# A helical minibinder against hypoxanthine phosphoribosyltransferase

The target is hypoxanthine phosphoribosyltransferase from Bacteroidota, a purine salvage enzyme.

Target sequence: MGYTAAGKHRILVKDRYFTKYIDSEEIQEAVQKLSDQIYADFKDEVPLFLCVLNGAFMFSSDFMKAYDGICELSFIRLASYKGTQTTEEVKTLIGLSEEIKGRSVIILEDIIDSGITISHLLSDLEKYEPAHLKVASLLLKPDALRTEIKPDYIGIEIPKDFIVGYGLDYDGFGRNLPDIYKILD

Starting binder: MKTDFDIERELLIAIIRAMLAKIRRKYAALGGDLSEEERKRRQRRLREQYRFHRRQLRRVEALA

The predicted pose of the binder on its target:
Amino acid sequence: MGYTAAGKHRILVKDRYFTKYIDSEEIQEAVQKLSDQIYADFKDEVPLFLCVLNGAFMFSSDFMKAYDGICELSFIRLASYKGTQTTEEVKTLIGLSEEIKGRSVIILEDIIDSGITISHLLSDLEKYEPAHLKVASLLLKPDALRTEIKPDYIGIEIPKDFIVGYGLDYDGFGRNLPDIYKILD
Amino acid sequence: MKTDFDIERELLIAIIRAMLAKIRRKYAALGGDLSEEERKRRQRRLREQYRFHRRQLRRVEALA
Repeated sequence: MGYTAAGKHRILVKDRYFTKYIDSEEIQEAVQKLSDQIYADFKDEVPLFLCVLNGAFMFSSDFMKAYDGICELSFIRLASYKGTQTTEEVKTLIGLSEEIKGRSVIILEDIIDSGITISHLLSDLEKYEPAHLKVASLLLKPDALRTEIKPDYIGIEIPKDFIVGYGLDYDGFGRNLPDIYKILD
Repeated sequence: MKTDFDIERELLIAIIRAMLAKIRRKYAALGGDLSEEERKRRQRRLREQYRFHRRQLRRVEALA
């Protein structure tokens, strides 16, 4: 039993109350599990991990410390595809063509809910001709999916509740919390 | 003033330095309960990992 009911354990994030849902120990166990699964599949290669900023930074940092193989990490920024013009799409620190072609590429996401964003990202990255293109997500809301995307590696499946912490934010707030909190209604 | 690129570069540097520190701790912690053969094998693996990530660090530090 690791859950304590609301009251003294609720917090205010901006204008809504949240309660602790997944503590940092459980998060790290999930990170280690993902690291081990991916290592088993890619130990004979040098995979490129693509951290989707900003939300996946904390997950990616902990994942990289847990991963027991030789690997590379780069950051990737996404333009909002709902309101994005065609002039700026996907950016990395070094450049997609030089980083991706012929490589085993694993996208690191903090959470997949609708799957729309990751579907567009996969479509964009395929044009750079990776040898493999995989998705690892710390959290998945399976009941929120609006696409046929199935992440290749899933840390924790959770209900549709709104959450913050461990890189996830509510209007810029709560991102730095070490635990994951879910909204109280 | 720092750009998004500068911030991202600094974050990546910090991650790689943490990975290098972890490798150093693993190397220092190799215990006496290992056979000499197993200890040498793990040392070689850690040195290879360290050299690889050190090269990554140098590349990221050199980004403009």

The 64-residue binder presents two helices. On helix 1, L11, L12, I15 and M19 cover a nonpolar patch formed by target F57, M64, L73 and F75. Binder D4 and E8 form salt bridges with target R77, and binder K26 forms one with target D68. Helix 2 follows the target's loop and strand from D68 to E72.

Every structure and outcome here is computed, and none is measured. Each mutant is compared with the baseline, the best design so far, and every replacement is in the binder.

## L11A and H53Y

L11 rests on target F57 and F75, and H53 on target I70 and C71. Consider L11A with H53Y, a pair predicted to worsen binding. A11 keeps the same partners, and Y53 hydrogen-bonds to the backbone of target G69 and C71. Those bonds may not repay the nonpolar surface lost with leucine. The starting design remains the baseline.

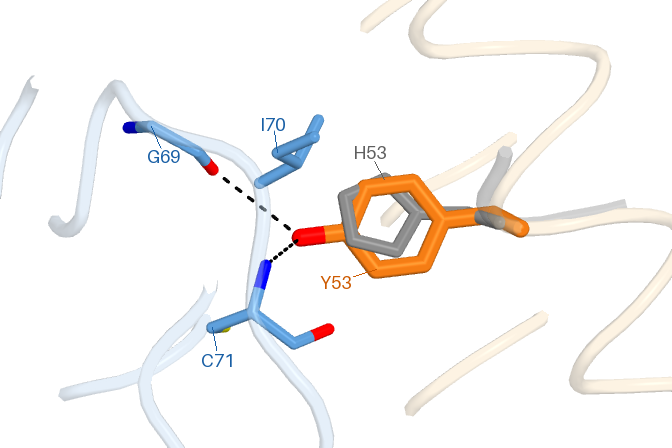
H53Y beside target G69, I70 and C71, with the old side chain gray, the new one orange and target residues blue. The close-ups each come from a single predicted structure, whose polar contacts are dashed; the text counts only contacts that most of the models share.

## L12F and M19V

L12 touches target L73, F75 and L93, while M19 touches target M64. L12F and M19V, when placed in the baseline, shift predicted binding favorably. F12 keeps L73 and F75 and trades L93 for L96, and V19 adds target K65, although binder E8 loses its salt bridge. A broader ring or a compact valine may fit the patch better, but neither is tested alone. Both enter the baseline.

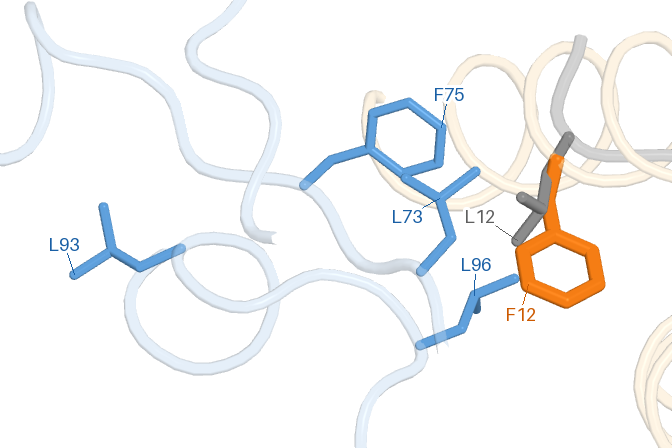
L12F with target L73, F75, L93 and L96.

## I15V, V19L and F52W

I15 sits among target F57, S61, M64, L73 and F75. V19 meets target M64 and K65, and F52 meets target V46, I70 and E72. As a result of I15V, V19L and F52W, predicted affinity falls sharply. The binder shifts: V15 loses L73 and F75, L19 trades K65 for L73, and W52 leaves V46 and I70 for target L48 and E99. Less bulk at the center and more on the flanks probably upsets the fit. The baseline stands.

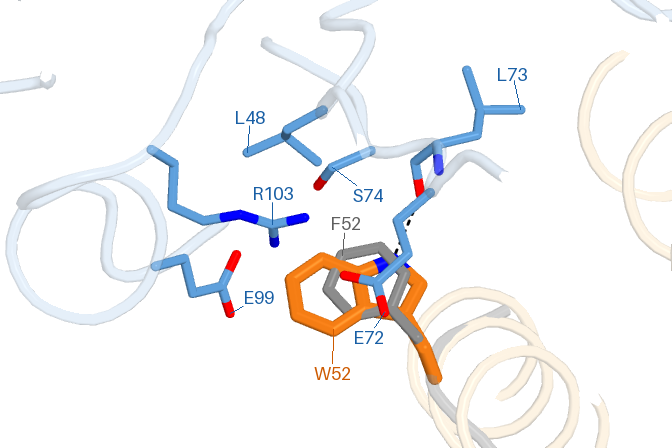
F52W near target L48, E72, L73 and E99, with the old binder laid onto the new pose.

## E8D and L11A

E8 lies against target F75, and L11 against target L53, F57 and F75. Consider E8D with L11A, which together are expected to weaken binding greatly. The binder adopts a different pose, with D8 hydrogen-bonded to the backbone of target G55 and A11 touching only F57. Both shortened side chains lose F75, suggesting that reach matters here. Neither is kept.

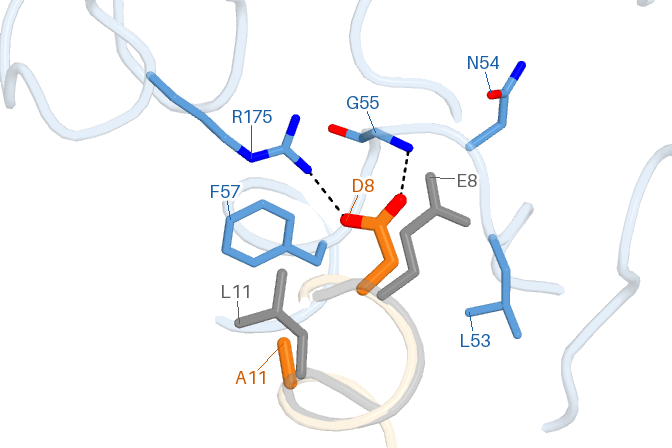
E8D and L11A near target L53, G55 and F57, with the old binder laid onto the new pose.

## R9A and V19I

R9 only grazes target L96, while V19 contacts target M64 and K65. R9A and V19I, introduced into the baseline, shift modelled binding unfavorably. A9 brushes target I94, I19 loses K65, and binder F5 and V60 lose L96, though E8 regains its salt bridge. The larger isoleucine may sit less well than valine, but R9A could also be responsible. Both are dropped.

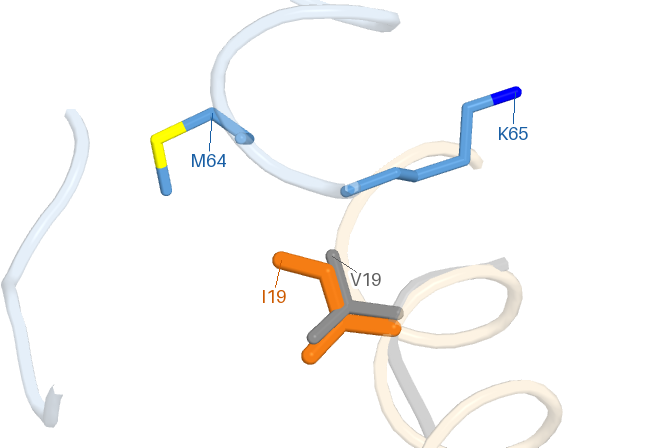
V19I beside target M64 and K65.

## I15W, V19Q and K22R

I15 occupies the middle of the nonpolar patch, V19 adjoins target M64, and K22 lightly touches target K65. With I15W, V19Q and K22R, computed affinity drops steeply. The mutant cannot be placed reliably. Tryptophan may overfill the patch, and glutamine brings a polar group to a greasy surface. The baseline is unchanged.

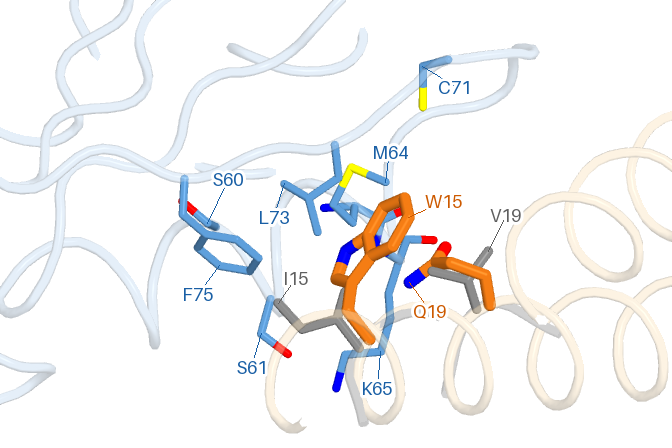
I15W and V19Q near target S61, M64, K65 and L73, with the mutant laid onto the earlier pose.

## D4R, I16F and F52K

D4 pairs with target R77, I16 skims target M64, and F52 covers target V46, I70 and E72. Consider D4R, I16F and F52K, a set predicted to worsen binding severely. No dependable pose emerges. Repulsion between R4 and target R77 is plausible, though either companion could contribute. None is retained.

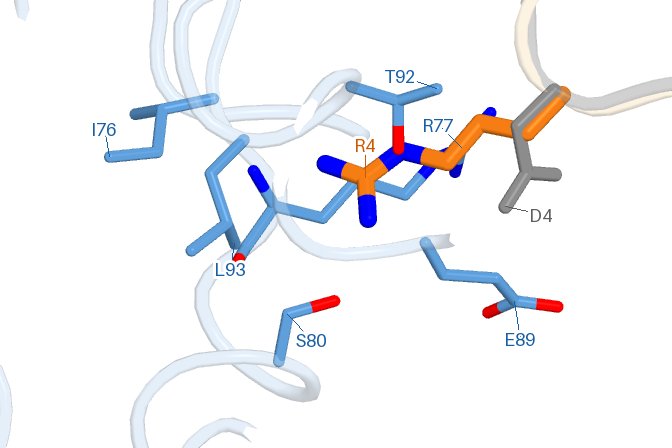
D4R near target R77, E89 and L93, with the mutant laid onto the earlier pose.

## I15L, E48G and F52M

I15 spans the patch from target S61 to F75. E48 just reaches target I70, where F52 also rests. I15L, E48G and F52M, when placed in the baseline, turn predicted binding strongly for the worse. The mutant's position is uncertain. Leucine branches differently from isoleucine, glycine tends to loosen helices, and methionine lacks a flat ring, so any of them could matter. The baseline stays.

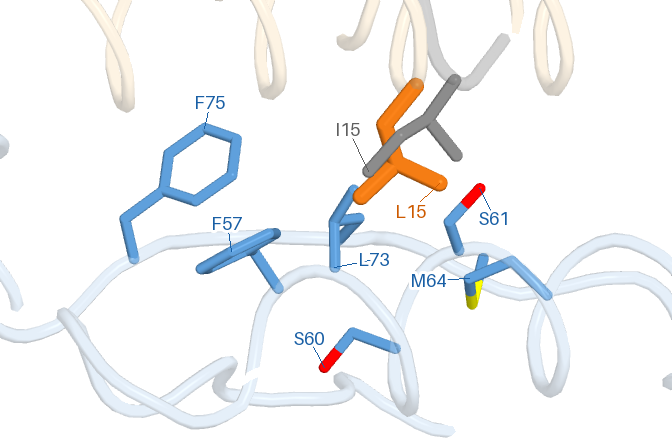
I15L among target F57, S61, M64, L73 and F75.

## F12L and R59K

F12 contacts target L73, F75 and L96, while R59 has no lasting partner. After F12L and R59K, predicted affinity roughly holds. L12 keeps L73 and F75. Binder E8 regains target R77, while V19 loses target K65. Leucine thus seems adequate at position 12, hinting that M19V mattered in the earlier gain. The baseline keeps F12 and R59.

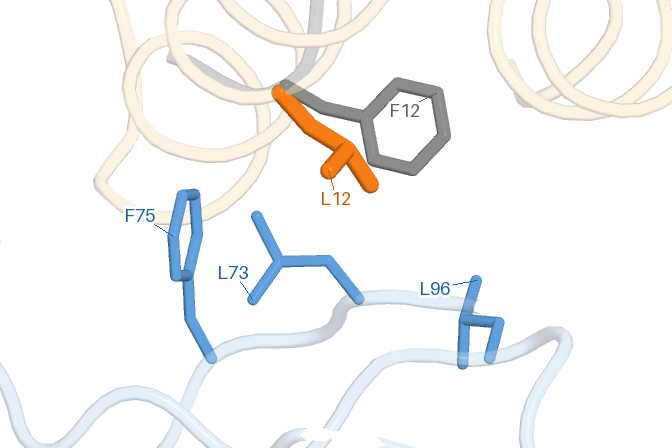
F12L with target L73, F75 and L96.

## I7T and K22I

I7 makes glancing contact with target R77, as K22 does with target K65. Consider I7T with K22I, expected to impair binding greatly. The mutant finds no trustworthy pose, which the loss of such light contacts does not explain. Both are discarded.

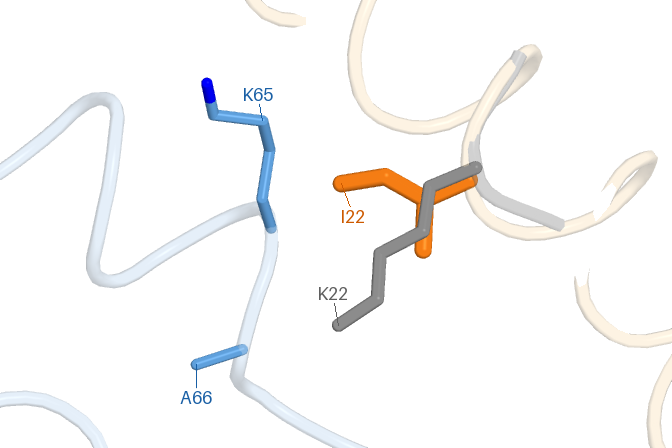
K22I near target K65 and A66, with the mutant laid onto the earlier pose.

## R45Q, Q49K and F52H

R45 forms a salt bridge and a hydrogen bond with target D68. Q49 brushes target D68, G69 and I70, and F52 lies on target V46, I70 and E72. R45Q, Q49K and F52H, added to the baseline, move predicted binding in a favorable direction.

Q45 gives up steady contact, but K49 settles along the loop and hydrogen-bonds to the backbone of target Y67. H52 keeps I70 and hydrogen-bonds to E72, while the binder's contacts with target L96 disappear. Lysine may suit the loop's acidic character and backbone carbonyls, and histidine offers both a flat face and a polar edge. The credit cannot be divided, and all three join the baseline.

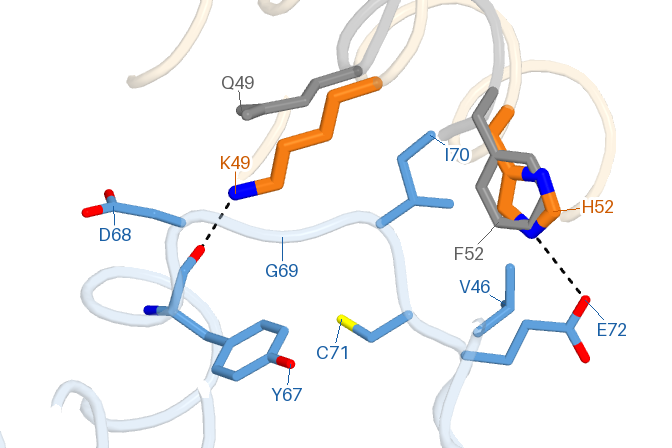
F52H and Q49K along target Y67, D68, G69, I70 and E72.

## K40R and H53Y

K40 has no stable contact with the target, and H53 rests on target C71. As a result of K40R and H53Y, modelled affinity decreases markedly. R40 stays unengaged. Y53 again bonds to the backbone of target G69 and C71, but binder K49 loses its bond to Y67 and its packing with D68 and G69, bonding to the D68 backbone instead. Tyrosine is the likelier cause, perhaps by crowding the loop. The baseline stands.

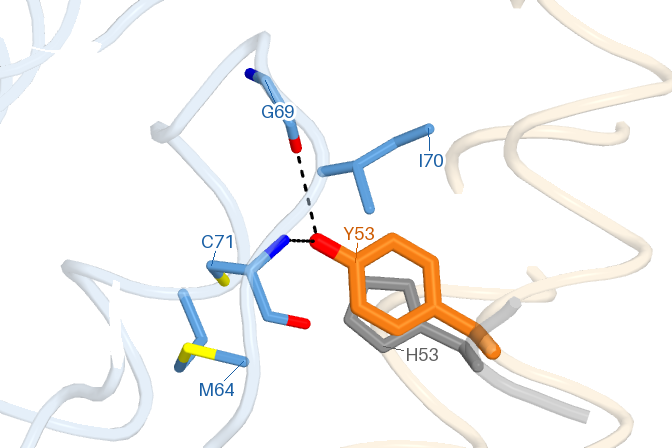
H53Y near target M64, G69, I70 and C71.

## D4E, A18M and H53Y

D4 pairs with target R77, A18 grazes target K65, and H53 meets target C71. Consider D4E, A18M and H53Y, predicted to worsen binding greatly. No pose can be assigned with assurance. Each replacement adds bulk, and tyrosine again accompanies a loss, but the cause is unresolved. None is carried forward.

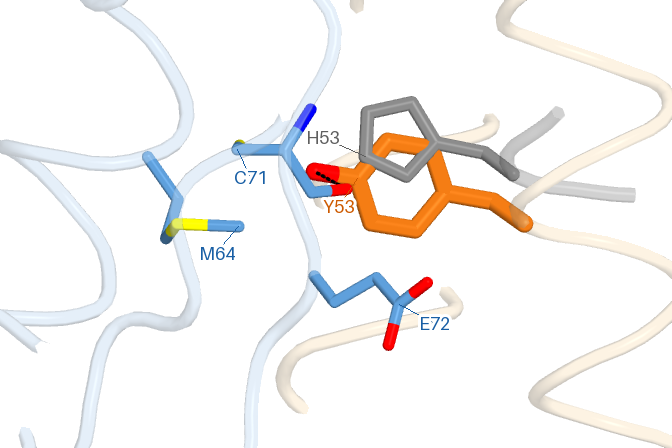
H53Y near target M64, C71 and E72.

## F12L, V19Q and K49Q

F12 touches target L73 and F75, V19 touches target M64 and K65, and K49 holds the target loop from Y67 to I70. F12L, V19Q and K49Q, when placed in the baseline, shift expected binding far downward. The placement becomes unreliable. Since L12 was tolerated earlier, suspicion falls on the polar residue at 19 and the lost lysine at 49. The baseline is retained.

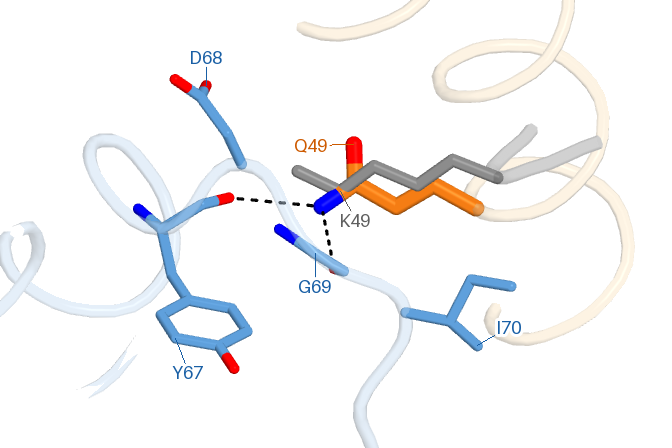
K49Q beside target Y67, D68, G69 and I70.

## F12V, I16L and K22P

F12 covers target L73 and F75, which leaves I16 just brushing target M64 and L73. K22 hydrogen-bonds to the backbone of target K65. With F12V, I16L and K22P, predicted affinity falls substantially. V12 loses L73, L16 moves to F75, and binder E8 and L11 lose F75. P22 touches K65 without the hydrogen bond. Valine may be too short, and proline probably distorts the helix. All three are set aside.

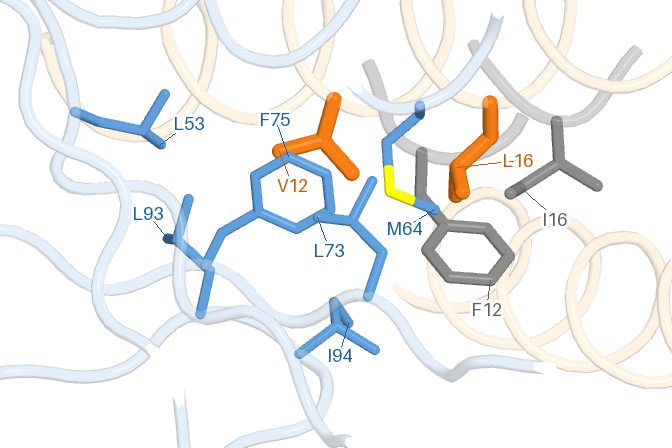
F12V and I16L near target M64, L73 and F75.

## E8L, E48D and H53K

E8 lies on target L53 and F75 and pairs with target R77. E48 skims target I70, and H53 contacts target C71. Consider E8L, E48D and H53K, which are computed to weaken binding severely. The mutant has no well-defined pose. Leucine cannot form the salt bridge and lysine removes the ring beside C71, so either may contribute. The baseline is unchanged.

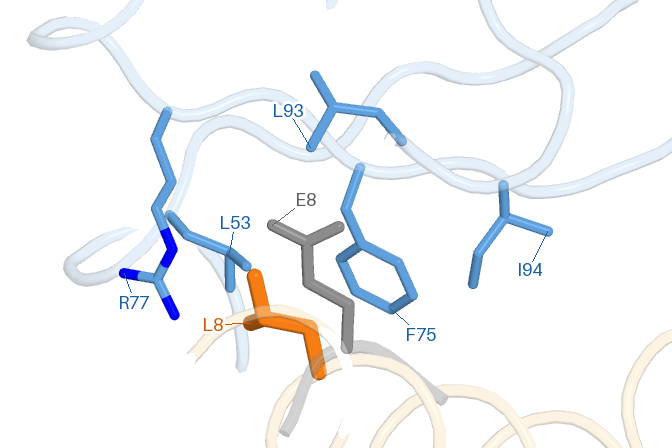
E8L near target L53, F75 and R77, with the mutant laid onto the earlier pose.

## The resulting design

The best design carries L12F, M19V, R45Q, Q49K and F52H. It is predicted to bind far better than the start, and its interface is modelled with confidence.

Final binder: MKTDFDIERELFIAIIRAVLAKIRRKYAALGGDLSEEERKRRQRQLREKYRHHRRQLRRVEALA

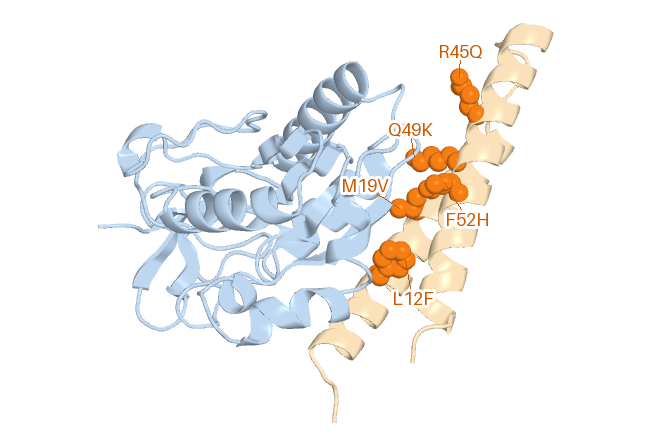
The whole final complex, with the target pale blue, the binder pale orange and side chains that differ from the start as orange spheres.

## What this target wants

Since replacements always come in groups, preferences at single positions are inferences. On helix 1, the predictions favor closely fitted nonpolar side chains over target L53, M64, L73 and F75: leucine at 11, phenylalanine or leucine at 12, isoleucine at 15 and valine at 19. Flanking them, they favor keeping D4 and E8 opposite target R77, K22 at the backbone of target K65, and K26 opposite target D68.

On helix 2, they favor polar groups matched to the target's loop and strand: lysine at 49 for Y67 to I70, histidine at 52 for I70 and E72, and histidine at 53 beside C71.

The predictions disfavor mutants that shorten 8, 11 or 15, enlarge 15, make 19 polar, remove the acid at 4 or 8, or replace K22. They also disfavor those with tryptophan, lysine or methionine at 52, or tyrosine at 53, whose added hydrogen bonds never come with a predicted gain.